Designing a minibinder against a DUF1896 family protein

The target is a DUF1896 family protein from Muribaculaceae, and the sequence used here may be just one domain of it.

Target sequence: MKNTLDAYIRFLSNFLSRNNYPEAEDLSFINARADQAYELFWEARRGGVDVPTAEELAMIALMQGYESDSFDTLVREILSDYCPEEGYDFFISDMDDVLEEYRVRYSPDLYPVYSVEYEAFKAELLGVIDDYFTTYFH

Starting binder, a helical miniprotein of 67 residues: SEEEKEMLDAYWRVIMEFSIFLKENGLEDGDYDEIMALLIEFLREHGLDPEEFEEEIEAALDFYFSR

Computed backbone of the complex, before any changes:
């Protein structure tokens, strides 16, 4: 990811909107959080931290409270068995119509991690993604 | 940019066709160098310049052989 303030703003805004978080409409929150991540990146770089580590620290700050339970995280976890990370954006876009059915159903409140409901939702999503790749790879 | 997105979309569609090509021709068991040579030629045959996709090619092969 580019380490510009605008890149952090766009990343967080898109993440919140795609995962149905109410904060997606809170521009003050988005801008403040993105500014914090941007400042942390450059603060780390001035302190001698290498680029990959500084990027990780910035992303942790940007995504605080949204870590492992987002719909996008779940989709990317499943995709890791089907394609390299460089392909994630393409395949998410190519499957958009199929994924949208599940994206609108997803809520962290309805599908807490470790719940039976979460595991059933994850299994349905896995089956849909597997069918997509099986169509191309027999 | 819109042009970069279109190029990457074309690349990934060809990668999907390449996977089918390997399966249909019994070539899935090739080593890294053999699969890379096949992929490079397959990209050219489909109108893509492999030199524009060097990083993507390396990532695809690393993924293919890490499985």
């Amino acid at each position: 990811m580019k380490n510009t303030l605008d890149a952090y703003i766009r990343f967080l805004s898109n993440f919140l909107s795609r995962n149905n978080y109410p904060e997606a409409e809170d521009l003050s929150f988005i801008n403040a959080r993105a500014d914090q991540a941007y400042e942390l990146f450059w603060e780390a770089r001035r302190g001698g931290v290498d680029v990959p580590t500084a990027e990780e620290l910035a992303m942790i700050a940007l995504m605080q409270g949204y870590e492992s339970d987002s719909f996008d995280t779940l989709v990317r976890e499943i995709l890791s068995d089907y394609c390299p990370e460089e392909g994630y954006d393409f395949f998410i876009s190519d499957m958009d119509d199929v994924l949208e059915e599940y994206r609108v159903r997803y809520s962290p409140d309805l599908y807490p991690v470790y719940s039976v409901e979460y595991e059933a939702f994850k299994a349905e999503l896995l089956g849909v993604i597997d069918d997509y790749f099986t169509t191309y790879f027999h | 940019s819109e042009e970069e997105k279109e190029m990457l979309d074309a690349y990934w569609r060809v990668i999907m066709e390449f996977s089918i090509f390997l399966k249909e021709n019994g070539l899935e068991d090739g080593d890294y160098d053999e699969i890379m040579a096949l992929l490079i030629e397959f990209l050219r045959e489909h109108g893509l310049d492999p030199e524009e996709f060097e990083e993507e090619i390396e990532a695809a092969l690393d993924f293919y052989f890490s499985r």

The site is mostly helical and combines two stretches of the target, Asp81 to Asp94 and Tyr132 to His138, both rich in aromatic side chains. Every edit is in the binder, and every residue numbered above 67 belongs to the target. All structures and outcomes here are model predictions, so experiments could tell a different story.

Trial 1. If we introduce Trp12Val/Met16Thr into the starting design, does predicted binding go down? Result: Yes, it drops. Both edits put small, branched side chains in place of large hydrophobic ones on the binder's first helix, which may leave less surface to bury. Neither design settles into a reliable pose, so contacts cannot confirm this or separate the two edits.

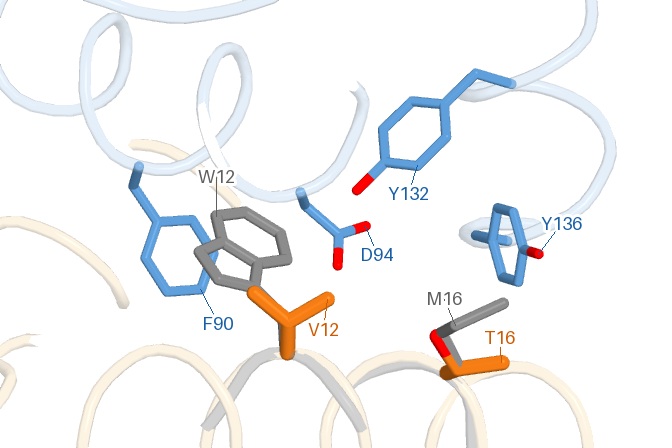
Trp12Val/Met16Thr near target Phe90, Asp94, Tyr132 and Tyr136, with the old binder laid onto the new pose, old side chains in gray, new ones in orange and target residues in blue. Here and below, any dashes link polar atoms that lie close in one sampled model; the text follows the consensus of the predictions, so the two can differ.

Trial 2. Suppose we swap in Trp12Arg alone. Would that be an upgrade for predicted binding? Result: No, a downgrade. The placement is again uncertain. Arginine is long but lacks tryptophan's broad ring, and since valine lacks it too, we may tentatively infer that this position favors a large aromatic.

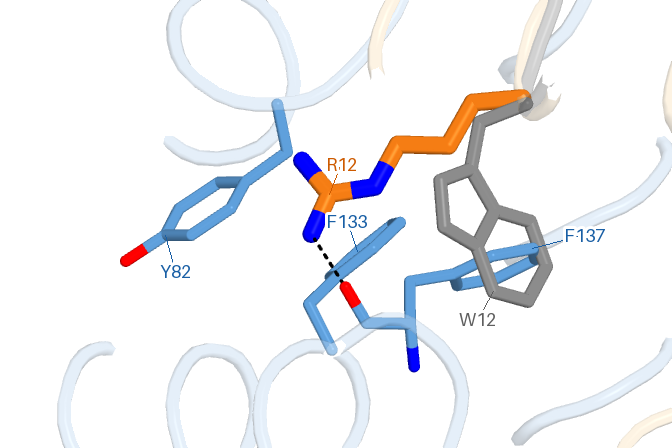
Trp12Arg near target Tyr82, Phe133 and Phe137, with the old binder laid onto the new pose.

Trial 3. Might Phe63Tyr make this a weaker binder in the model? Result: Yes, a weaker one. The edit adds just a hydroxyl to a ring on the third helix. Burying a hydroxyl without a partner is costly, but with no dependable pose we cannot tell whether that happens here.

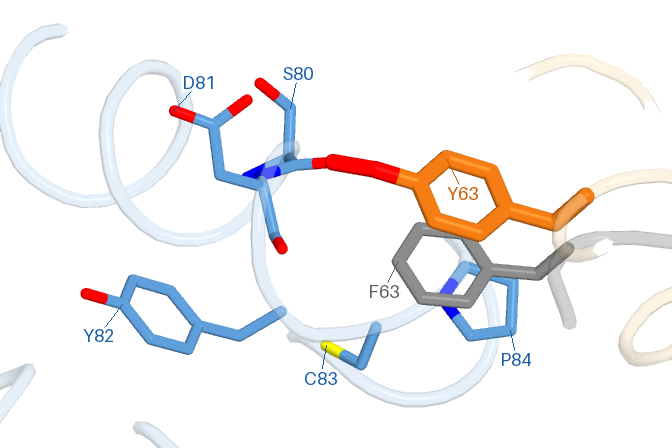
Phe63Tyr beside target residues Ser80 to Pro84.

Trial 4. In which direction does Lys23Ile/Phe63Tyr push predicted binding? Result: Downward. Trading a charged side chain on the first helix for a hydrophobic one does not rescue Tyr63. There are still no trustworthy contacts to read, and the effect of Ile23 by itself stays unknown.

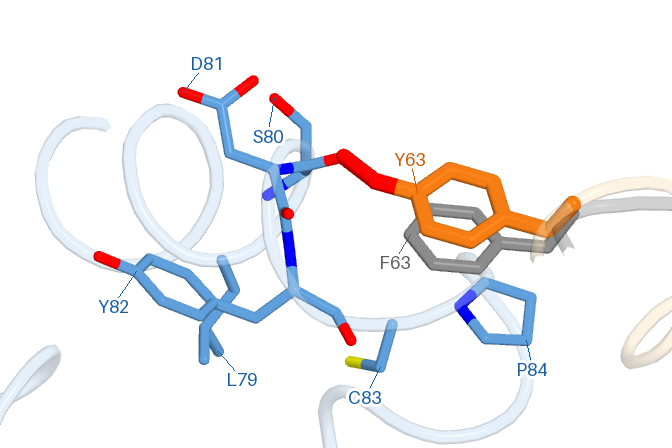
The Phe63Tyr edit of this pair beside target residues Leu79 to Pro84.

Trial 5. Can you tell whether Met16Ser improves or worsens computed binding? Result: It worsens it, and the starting design remains the running best. The pose is unresolved before and after. Serine, like threonine earlier, is much shorter than methionine, which suggests that position 16 needs reach.

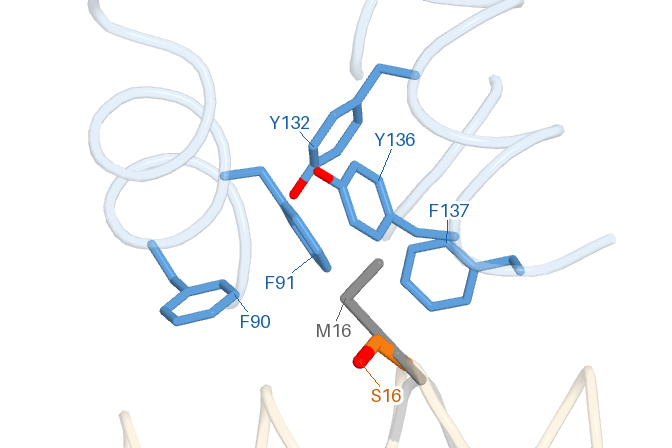
Met16Ser near target Phe90, Phe91, Tyr132, Tyr136 and Phe137.

Trial 6. After Ala60Gln, is predicted binding going down? Result: No, it goes up instead, and Gln60 is carried into the running best. Where the alanine design has no reliable placement, this one can be read as a complex, with Gln60 on the third helix grazing target Pro84. The longer, neutral side chain may help seat that helix, though so light a touch hardly explains the gain.

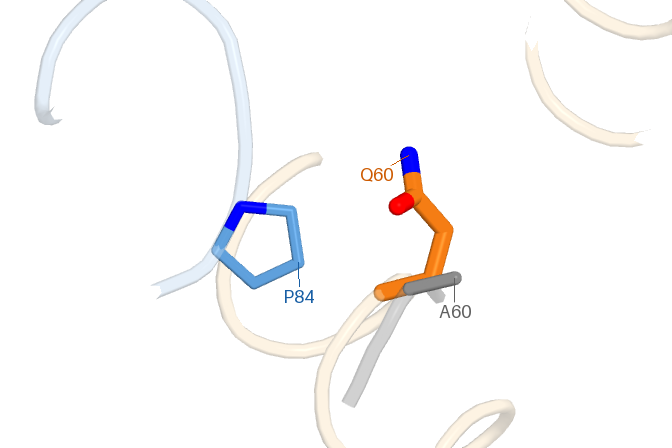
Ala60Gln beside target Pro84.

Trial 7. If we now introduce Met16Lys, does predicted binding go down? Result: No, it rises sharply, and Lys16 joins the running best. Met16 lies against target Phe91, Tyr136 and Phe137. Lysine keeps Phe91, exchanges the other two for Tyr132 and Phe133, and hydrogen bonds to the backbone of Tyr132. It probably suits this spot because its carbon chain can rest on rings, as methionine does, while its tip reaches a polar partner. The gain comes even though binder Arg13 loses a salt bridge to Asp94, Ser19 leaves Phe137, and Ala59 leaves Glu86.

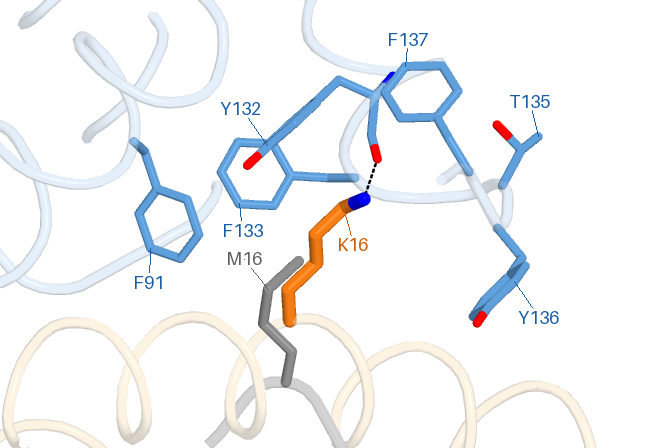
Met16Lys among target Phe91, Tyr132, Phe133, Tyr136 and Phe137.

Trial 8. Suppose we swap in Ile20Lys/Arg67Gln. Would the model call that an upgrade? Result: No, a large downgrade. Ile20, one helical turn beyond Lys16, nestles against target Thr134, Thr135 and Tyr136, whereas Lys20 only brushes Phe133 and Tyr136. At the binder's tail, Arg67 skims Asp81, and Gln67 skims Ser80 and Asp81 without the positive charge. Lost hydrophobic packing at 20 is a plausible cause, but either edit could be responsible.

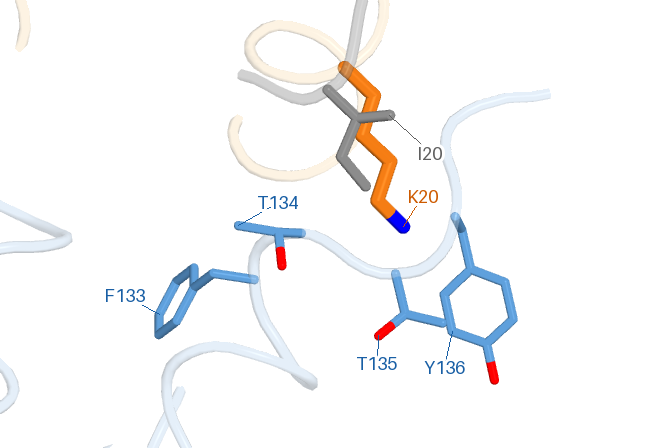
The Ile20Lys edit of this pair beside target Phe133, Thr134, Thr135 and Tyr136.

Trial 9. Might Arg67Tyr, on its own, weaken predicted binding? Result: Yes, and by a wide margin. Arg67 has only a glancing contact with target Asp81, yet with tyrosine the binder no longer has a dependable pose. Both replacements at 67 remove a positive charge near an acidic residue, so electrostatic attraction may matter, but that faint contact does not account for so large a fall.

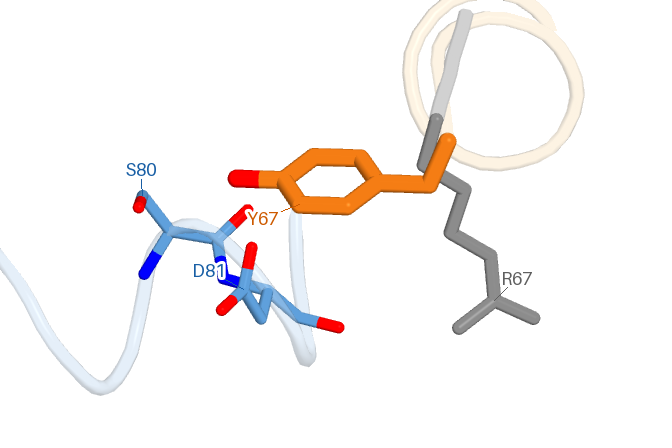
Arg67Tyr near target Ser80 and Asp81, with the variant laid onto the earlier design's pose.

Trial 10. Which way does Asp9Gln push computed binding? Result: Steeply downward. This first-helix position rests on target Phe90 both as aspartate and as the longer, neutral glutamine, but the binder as a whole adopts a different pose. The local contact does not explain the loss.

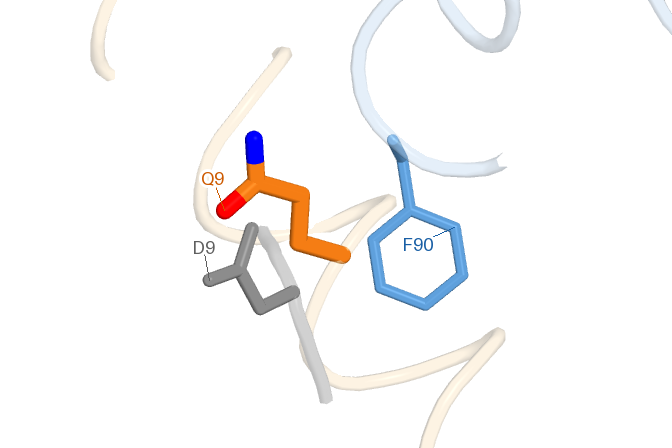
Asp9Gln beside target Phe90.

Trial 11. Can you tell whether Glu28Gln/Ile35Lys improves or worsens predicted binding? Result: It improves it greatly, and both edits enter the running best. Glu28, in the loop after the first helix, has no lasting contact, while Gln28 hydrogen bonds to the backbone of target His138. Position 35, on the second helix, makes no stable contact in either form. The pose shifts, so that binder Leu8 gains Glu86, Ile15 gains Phe137 and Lys16 gains Phe90. Meanwhile Asp9 eases off Phe90, and Lys16 gives up Phe91 and its bond to Tyr132. Both edits make the binder less negative, which may suit an acidic target, and the new hydrogen bond may help, but neither edit can be credited alone.

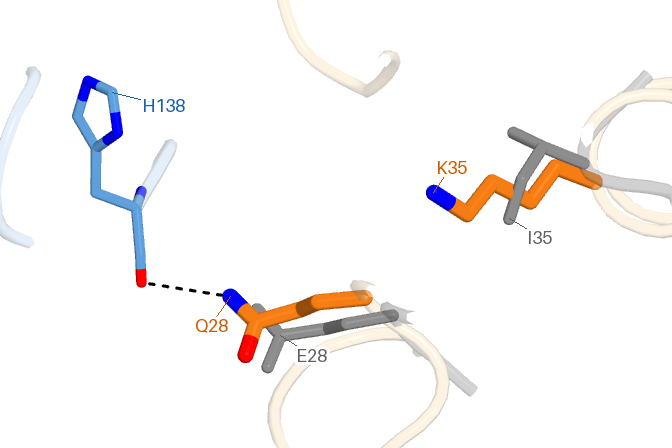
Glu28Gln/Ile35Lys with target His138, the old binder laid onto the new pose.

Trial 12. After Gln60Glu, does binding fall in the prediction? Result: Yes, it falls a long way. The light touch of Gln60 on target Pro84 gives way to equally light touches on Phe137 and His138, and binder Lys16 comes off Phe90. The two side chains are almost the same shape, so the new negative charge is the likely problem.

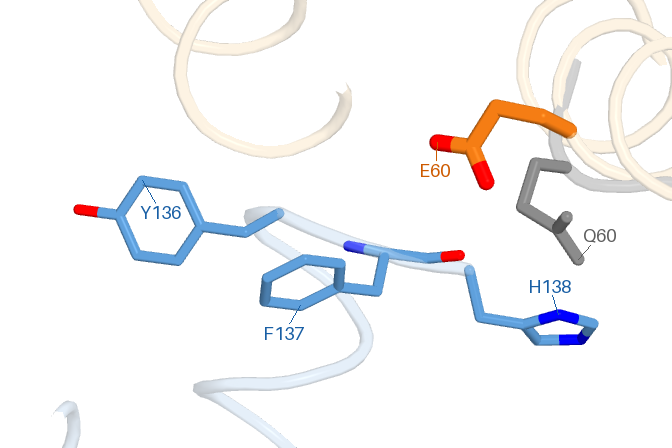
Gln60Glu near target Tyr136, Phe137 and His138, with the old binder laid onto the new pose.

Trial 13. If we introduce Asp9Arg/Tyr64Met, does predicted binding go down? Result: Yes, it drops heavily. Asp9 only grazes target Phe90, while Arg9 lies against it and forms a salt bridge with Asp94. On the third helix, however, Tyr64 hydrogen bonds to the backbone of Tyr82 and packs against Phe137, and Met64 does neither. As the pose moves, binder Phe63 picks up Asp81, Cys83 and Pro84, but Leu8 loses Glu86 and Lys16 loses its packing with Phe90 and Asp94. Tyrosine's link between the two stretches of the site may be worth more than the new salt bridge, though Arg9 could itself be displacing Lys16.

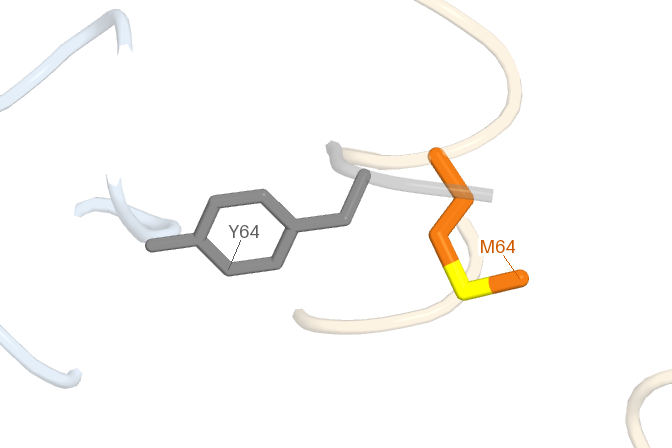
The Tyr64Met edit of this pair, with the old binder laid onto the new pose and no target residue close enough to draw.

Trial 14. Suppose we swap in Phe65Ile. Is that an upgrade in the model? Result: No, a severe downgrade. Phe65, just past the third helix, leans on target Phe137, and isoleucine holds no contact at all. In the shifted pose, binder Phe63 meets Phe137 and Ser19 meets Tyr136, but Lys16 leaves Phe90, and the hydrogen bonds from Lys23 to Thr135 and from Tyr64 to Tyr82 disappear. Being hydrophobic is apparently not enough here; the shape and reach of phenylalanine seem to count.

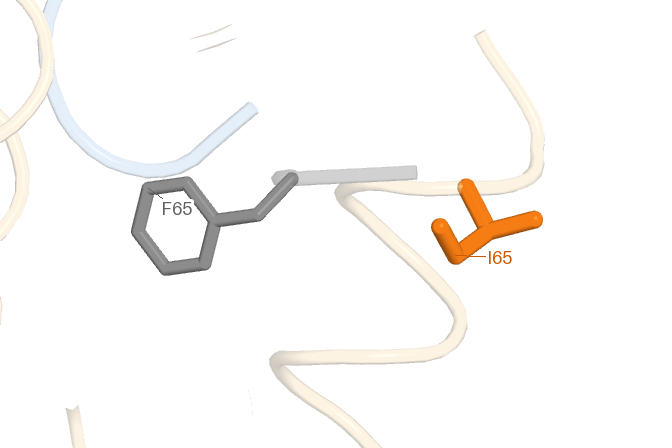
Phe65Ile, with the old binder laid onto the new pose and no target residue close enough to draw.

Trial 15. Might Phe63Glu/Phe65Tyr give a weaker predicted binder? Result: Yes, a much weaker one. Phe63 sits against target Tyr82, whereas Glu63 hydrogen bonds to His138 instead. Tyr65, though still aromatic, loses the contact with Phe137. The binder shifts, with Asp9 settling on Phe90, Ser19 moving from Phe137 to Tyr136, and Gln60 bonding to the backbone of Phe137, while Leu8 and Lys16 lose Glu86 and Phe90 respectively. The new hydrogen bonds seem a poor exchange for two ring contacts, although we cannot divide the loss between the edits.

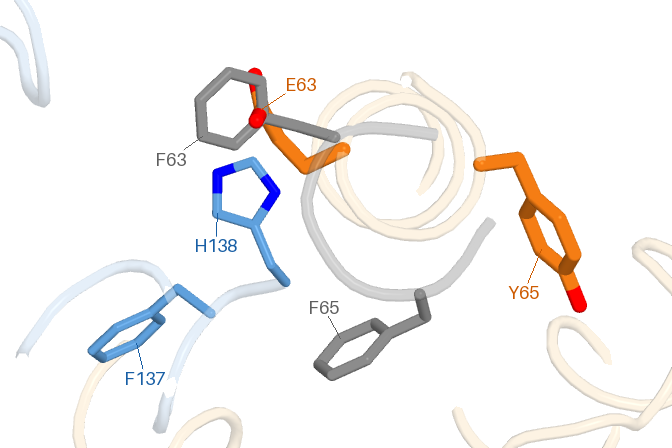
Phe63Glu/Phe65Tyr near target Phe137 and His138, with the old binder laid onto the new pose.

Trial 16. In which direction does Lys23Thr move predicted binding? Result: Far downward. Lys23 reaches from the first helix to hydrogen bond with the backbone of target Thr135, and threonine is probably too short to do so. The pose slides, taking binder Ser19 from Phe137 to Tyr136, Gln60 onto Phe137, Lys16 off Phe90 and Phe63 off Tyr82. One bond at the edge may thus help hold the whole interface in register.

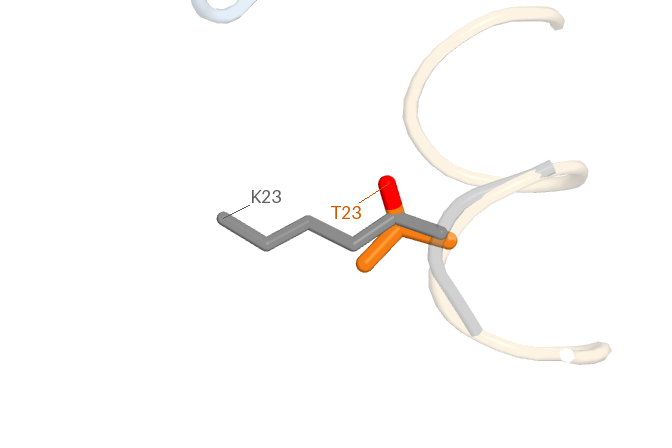
Lys23Thr, with the old binder laid onto the new pose and no target residue close enough to draw.

Trial 17. Can you tell whether Arg13His/Lys16Met improves or worsens modelled binding? Result: It worsens it greatly. Arg13 lies along target Phe90, which the shorter histidine scarcely reaches. In the running best, Lys16 packs against Phe90, Asp94, Tyr136 and Phe137 and forms a salt bridge with Asp94. Methionine keeps those three rings and adds Phe91, but loses Asp94 entirely. That fits the earlier preference for lysine over methionine, though His13 may share the blame.

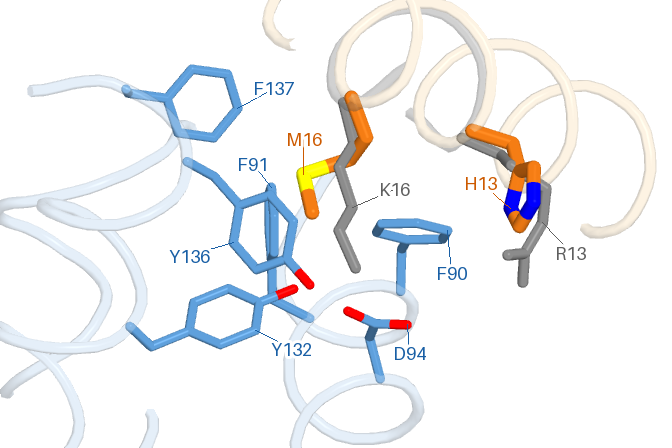
Arg13His/Lys16Met near target Phe90, Phe91, Asp94, Tyr136 and Phe137.

Trial 18. After Ile15Leu/Lys16Ile, is predicted binding going down? Result: Yes, it goes down sharply. Leu15 meets target Phe137 just as Ile15 does. Ile16 retains Phe90, Tyr136 and Phe137 but cannot pair with Asp94. Elsewhere, binder Asp9 gains Phe90 and Leu8 loses Glu86. The missing salt bridge is again the likeliest explanation, although the edit at 15 is not tested alone.

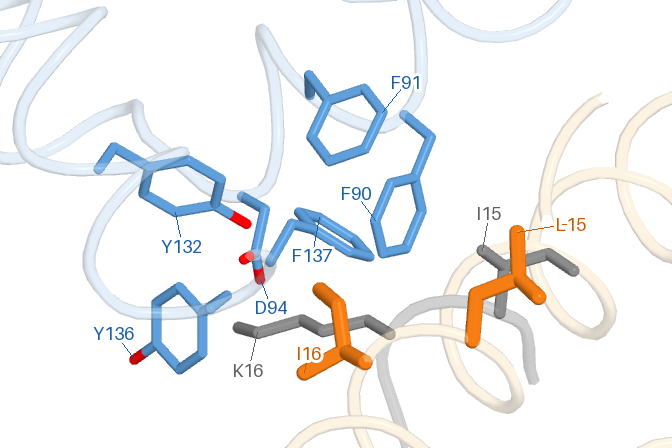
Ile15Leu/Lys16Ile near target Phe90, Phe91, Asp94, Tyr136 and Phe137.

The best design overall comes from trial 11 and carries Met16Lys/Glu28Gln/Ile35Lys/Ala60Gln. It is predicted to bind far better than the start, and its interface is modelled with confidence.

Final sequence: SEEEKEMLDAYWRVIKEFSIFLKENGLQDGDYDEKMALLIEFLREHGLDPEEFEEEIEAQLDFYFSR

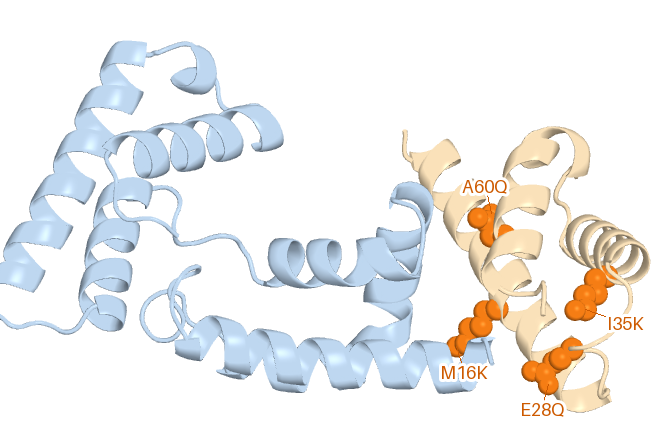
The whole final complex, with the target in pale blue, the binder in pale orange and side chains that differ from the start as orange spheres.

So what does this target want from a binder? The predictions favor a first helix that covers its aromatic patch. That means a large ring at Trp12, against target Pro84, Gly87, Phe90 and Phe91, a long side chain at Arg13 along Phe90, and hydrophobic ones at Ile15 and Ile20 against Phe137 and Tyr136, with Leu8 resting on Glu86. At position 16 they favor lysine, which can lie among the rings and also pair with Asp94. At the binder's other end they favor an aromatic trio, with Phe63 on Tyr82, Phe65 on Phe137, and Tyr64 linking those two target residues. Around this core, they favor polar side chains that reach the target's backbone: Ser19 to Tyr136, Lys23 to Thr135 and Gln28 to His138.

The predictions argue against short or purely hydrophobic residues at 16, shortening Lys23, placing an acid at 60, and replacing Asp9, Trp12, Arg67 or the aromatic trio, although some of that evidence comes from paired edits or uncertain poses. Above all, they discourage buying a new salt bridge or hydrogen bond at the cost of the ring packing already in place.